Q: What is the target, and where does the binder sit?

A: It is a tetratricopeptide repeat protein from Pseudomonadota, or possibly one domain of it. The binder, a nanobody, sits on a largely helical surface that mixes hydrophobic and acidic side chains.

Q: Here are the sequences, numbered sequentially rather than by an antibody scheme.

Target: ADGRGVRQDDAQAVQWYRKAVEQGYAEAQTNLGLMYADGRGVRQDDAQAVQWYRKAAEQGLAEAQFNLGLMYYNGQGVRQNLVIAKEWYGKACDNGLQQGCDAYRELNQAGN

Starting binder: EVQLVESGGGLVQAGGSLRLSCAASGFKAMYYDMYWYRQAPGKQRVVVASIVGLFYTRYSNSVKGRFTISRDNAKNTVYLQMNSLKPEDTAVYYCAREGRAGGRRTTHWGQGTQVTVSS

Structure prediction before any mutation:
């Protein structure tokens, strides 16, 4: 949805995503990760966000790969690791996300 | 050093529009969750819009459908497009970067920009 009625019921959105992730949908896994990262409809929890982003990232979803890279870049839910962040950004780049390419290049130029 | 500088506020008549800008320096905004807050006179600072991760945007009910948050990565700038403004939108608007590195929550604030909506 575009965020209208669904936004006013964050708990219902989380329940909807939980059902979809049981079917392995990477986009739903990414969205559930975002709900945990933002603390909407669930208690905020970076470790849970990482877990769900990883599942989607391993399925090749570029947005999830980028978001997982952000978690390593910032040390949120995992110990900070810029080399791992760069690797995930590179995978996002390979899967067509220009922001991943830009982030990879920036970390590479900074000596990572 | 991390800096956030808001601009674009001003006096506007009800029904009008403004676009706020938040120029970030010392970090890349696309790597962080970015928020717009507002604080009306005598009230607590509350979130009105956010970008979490790369693309996930959220809005408070009071501004949904009227405000749009966006980010220009090349300019390292976050925007808040405010349409159909109401006197109730009168507030100081703050840009914020949120972080949770190592389990510690930190928020970096800009100086704020005043928006005044006259009836």

How is each step judged?

A: It is compared with the incumbent, the best design so far. Every structure and outcome here is a computed prediction, not a measurement.

Q: Could K28F, in CDR1, boost the binder's hold on the target?

A: No, it likely reduces binding. Phenylalanine still rests against target Glu106 but loses lysine's salt bridge, and binder Tyr31 loses its hydrogen bond to the same glutamate. That carboxylate seems to want a polar partner.

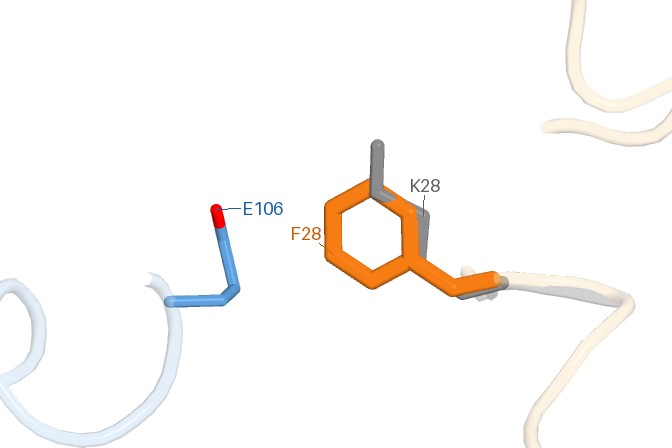
K28F beside target Glu106, with the old side chain gray, the new one orange and the target's residues blue. Here and below, any dashes link polar atoms that lie close in one sampled model; the text follows the consensus of the predictions, so the two can differ.

Q: Does L54Y, in CDR2, confer improved recognition of the target?

A: No, predicted recognition worsens sharply. Binder Leu54 nestles against target Phe66, Leu97 and Gln99, its backbone hydrogen-bonded to Asn67. The variant cannot be placed reliably, perhaps because tyrosine is too large for that spot.

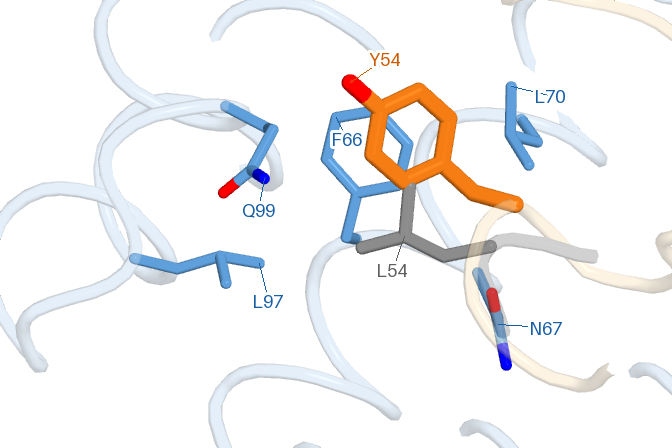
L54Y among target Phe66, Asn67, Leu70, Leu97 and Gln99.

Q: Tell me whether K28N affects how the binder binds.

A: It seems to: predicted binding improves, making this the incumbent. A hydrogen bond replaces the salt bridge to target Glu106, and binder Tyr31 gains contact with target Tyr89. A neutral donor apparently suffices here.

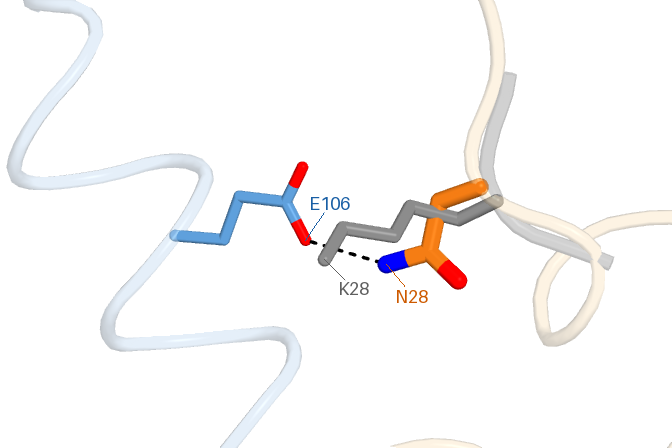
K28N beside target Glu106.

Q: Which direction does affinity move with M30L, L54A, F55G and Y56G?

A: Steeply downward in the prediction, leaving no dependable pose. Binder Met30 lies against target Phe66, Gln99 and Ala103, while binder Leu54, Phe55 and Tyr56 cover a patch including target Leu34, Glu63 and Leu97. Stripping CDR2 of that bulk plausibly hurts, though no substitution is isolated.

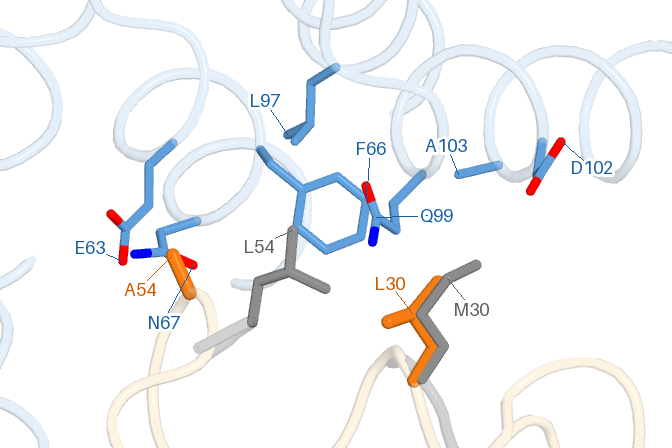
L54A and M30L laid onto the earlier pose, near target Phe66, Leu97, Gln99 and Ala103.

Q: Does the binder bind better with G53A?

A: No, it is predicted to bind far worse. Binder Gly53, in CDR2, only grazes target Asn67 and Leu70, yet adding a methyl leaves the pose uncertain. The loop may need glycine's small size or backbone freedom.

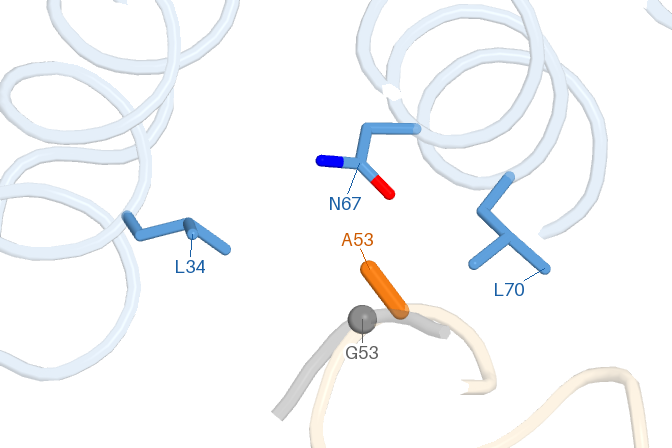
G53A near target Leu34, Asn67 and Leu70.

Q: Could Y31F, in CDR1, boost binding?

A: Yes, it likely does, and it joins the incumbent. The ring keeps its place against target Leu70, Tyr73, Tyr89, Ala103 and Glu106, and the backbone still bonds to Asn74. The hydroxyl's bond to Glu106 goes, but binder Asn28 and Met30 gain packing against target Glu106 and Asp102, respectively, which may outweigh the loss.

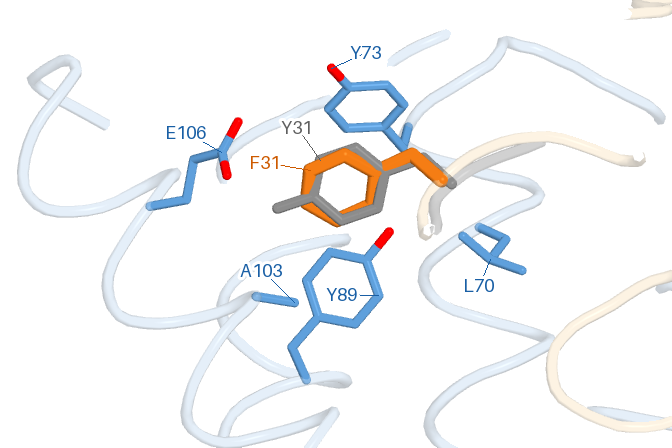
Y31F among target Leu70, Tyr73, Tyr89, Ala103 and Glu106.

Q: Do L54I, F55Y, Y56R and R58K confer improved recognition?

A: No, modelled recognition is much poorer, with no trustworthy pose. In the incumbent, Leu54 and Phe55 share target Leu97, binder Tyr56 meets target Leu34 and Asp38, and binder Arg58 pairs with target Asp10. Reshaping that packing and bringing a charge toward a leucine could both be costly, but the causes cannot be separated.

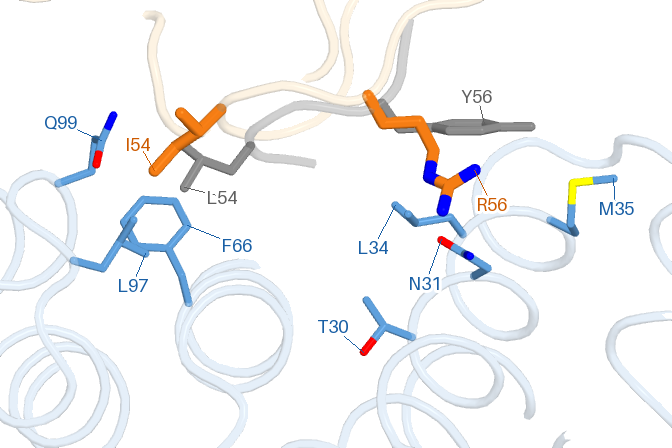
L54I and Y56R laid onto the earlier pose, near target Leu34, Met35, Phe66 and Leu97.

Q: Tell me whether N28R, A29V, M30L and G99S affect binding.

A: They seem to: computed binding improves, and all four carry forward. Binder Arg28 forms a salt bridge with target Glu106, and binder Leu30 keeps methionine's contacts with target Phe66, Gln99, Asp102 and Ala103. Before and after, binder position 29 has no lasting contact, and position 99, in CDR3, just brushes target Gln76. No single substitution can take the credit.

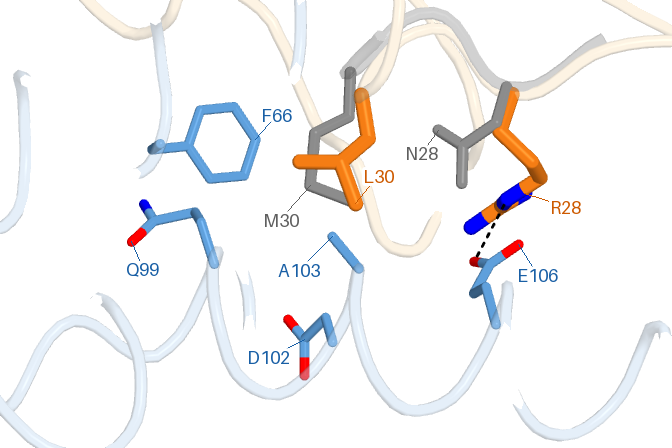
M30L and N28R with target Phe66, Gln99, Asp102, Ala103 and Glu106.

Q: Which direction does affinity move with R100P, in CDR3?

A: Far downward, by prediction. Binder Arg100 makes a salt bridge with target Asp46 and hydrogen bonds with Gln76 and the backbone of Ala37. Proline merely leans on target Asn74 and Gln76, and binder Gly102 loses its backbone bond to target Gly75. Lacking both charge and a backbone NH, proline probably cannot sustain this network.

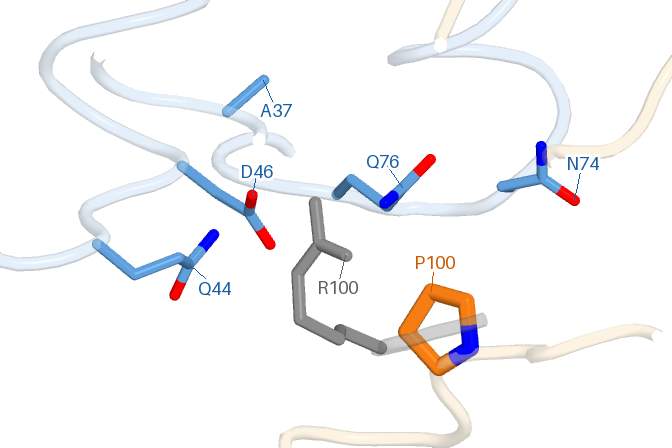
R100P with target Ala37, Gln44, Asp46, Asn74 and Gln76.

Q: Does the binder bind better with F31L?

A: No, predicted binding is about the same, so Phe31 stays. Leucine keeps the ring's contacts except the one with target Glu106, suggesting that hydrophobic bulk matters more here than aromaticity.

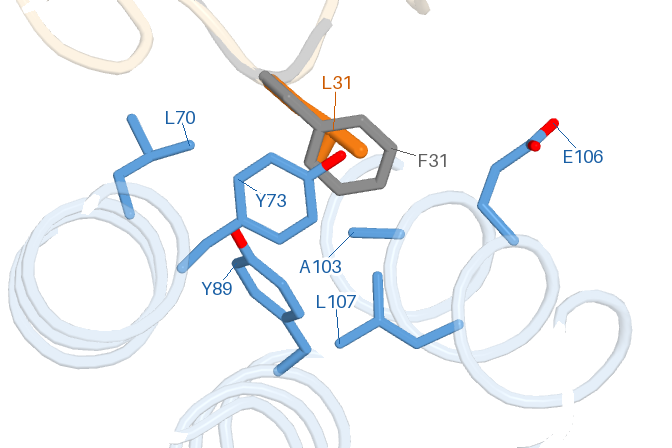
F31L among target Leu70, Tyr73, Tyr89, Ala103, Glu106 and Leu107.

Q: Could R28K, F31Y, G53A and S99G together boost binding?

A: No, they likely reduce it greatly. Binder Lys28 keeps the salt bridge, Tyr31 adds a hydrogen bond to target Glu106, and binder Ala53 and Gly99 make only glancing contacts. However, binder Leu30 loses target Asp102 and Ala103, and binder Tyr56 loses target Asp38. G53A is the main suspect, given its earlier effect alone.

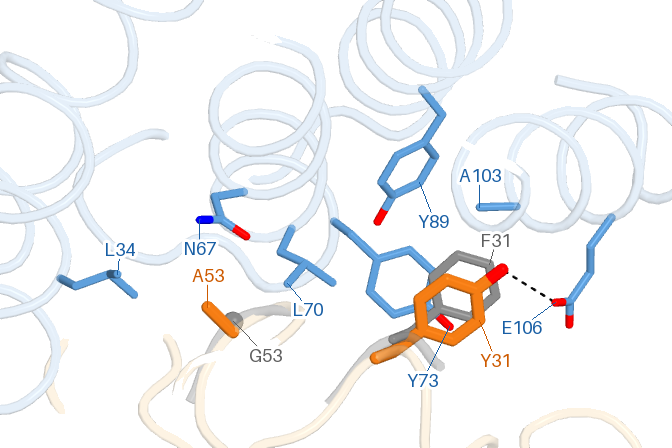
F31Y and G53A with target Leu34, Asn67, Leu70, Tyr73 and Glu106.

Q: Do L30M, F31I, V52H and R100M confer improved recognition?

A: No, recognition is expected to worsen greatly, and no convincing pose emerges. The substitutions alter CDR1's hydrophobic pair, put a larger residue where binder Val52 meets target Asp38, and remove the charge facing target Asp46. Any of these might contribute.

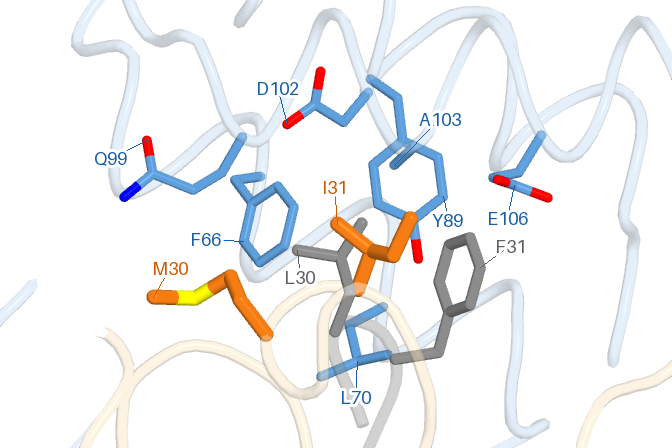
F31I and L30M with target Phe66, Leu70, Tyr89, Gln99 and Ala103.

Q: Tell me whether R28N affects binding.

A: It doesn't appear to in the prediction, so Arg28 remains. Asparagine trades the salt bridge with target Glu106 for a hydrogen bond, and binder Leu30 slips off target Asp102. Arginine alone therefore probably does not explain the gain from the group it arrived with.

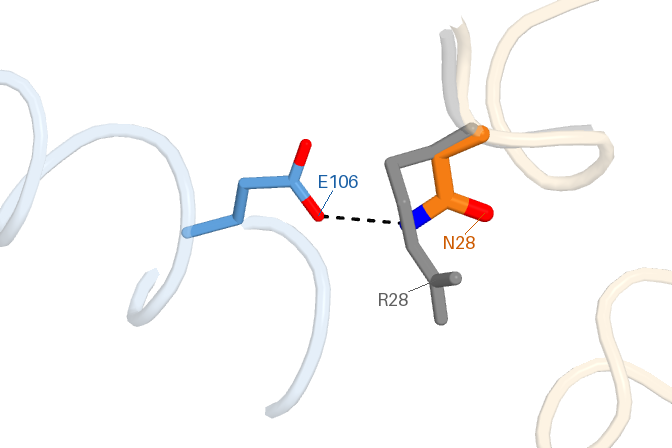
R28N beside target Glu106.

Q: Which direction does affinity move with F31Y?

A: Nowhere; predicted affinity stays put, and so does the incumbent. Tyrosine hydrogen-bonds to target Glu106 instead of packing against it, and binder Leu30 loses target Asp102. Phenylalanine's earlier advantage may depend on its neighbours, which have since changed.

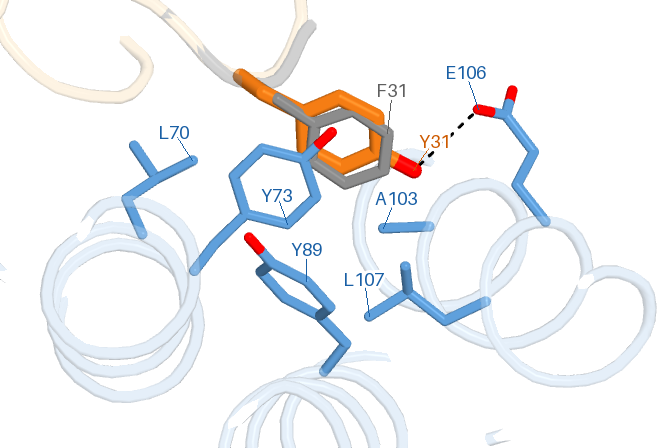
F31Y among target Leu70, Tyr73, Tyr89, Ala103, Glu106 and Leu107.

Q: Does the binder bind better with V52D, in CDR2?

A: No, far worse, as modelled. Valine sits against target Asp38, whereas aspartate finds no stable partner, plausibly because the two acids repel. The binder also shifts: its Leu30 exchanges target Phe66 and Gln99 for Glu106, and its Phe31 exchanges target Leu70 for Leu107.

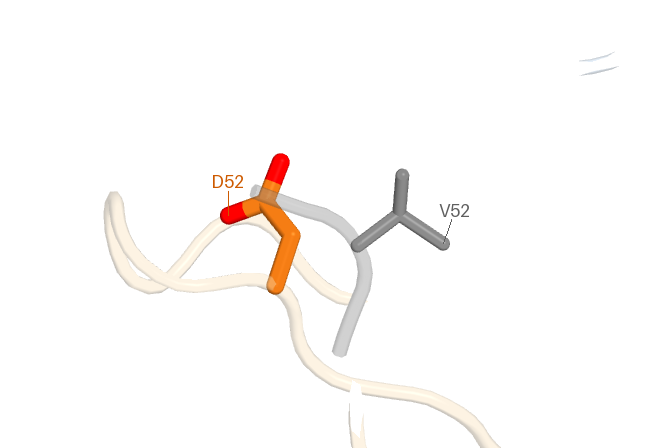
V52D with the old binder laid onto the new pose and no target residue near enough to draw.

Q: Could A101S, in CDR3, boost binding?

A: No, binding likely stays level, and the incumbent keeps Ala101. Alanine skims target Asn74, Gly75 and Gln76, while serine hydrogen-bonds to the backbone of Asn74. That bond may only repay the cost of taking a hydroxyl out of water.

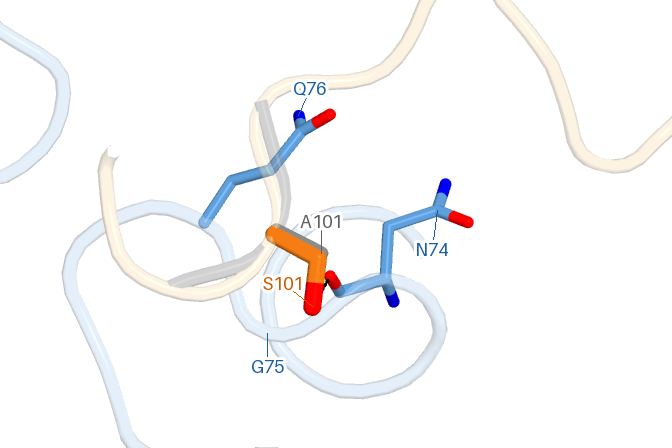
A101S near target Asn74, Gly75 and Gln76.

Q: Which design is best overall?

A: The one carrying K28R, A29V, M30L, Y31F and G99S relative to the start. It is predicted to bind far better than the starting binder, with a confidently modelled interface.

Final binder: EVQLVESGGGLVQAGGSLRLSCAASGFRVLFYDMYWYRQAPGKQRVVVASIVGLFYTRYSNSVKGRFTISRDNAKNTVYLQMNSLKPEDTAVYYCARESRAGGRRTTHWGQGTQVTVSS

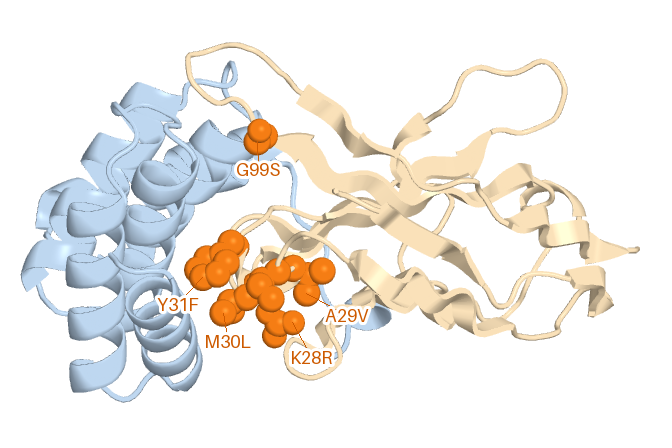
The whole final complex, with the target pale blue, the binder pale orange and side chains that differ from the start as orange spheres.

Q: What does this target want from a binder?

A: In CDR1, the predictions favor a hydrogen-bond donor such as arginine or asparagine at position 28, facing target Glu106, over phenylalanine. They favor hydrophobic side chains at binder positions 30 and 31, against the helical surface around target Phe66, Leu70, Tyr73 and Ala103. In the final setting, phenylalanine, leucine and tyrosine serve about equally at 31.

In CDR2, they favor keeping Val52, Gly53 and Leu54, along with the aromatic Phe55 and Tyr56, although those two are changed only in groups. In CDR3, they favor Arg100, whose long, positive side chain reaches target Asp46. They disfavor an acid at binder position 52 beside target Asp38, even a methyl at 53, tyrosine at 54, wholesale trimming of CDR2, and proline at 100.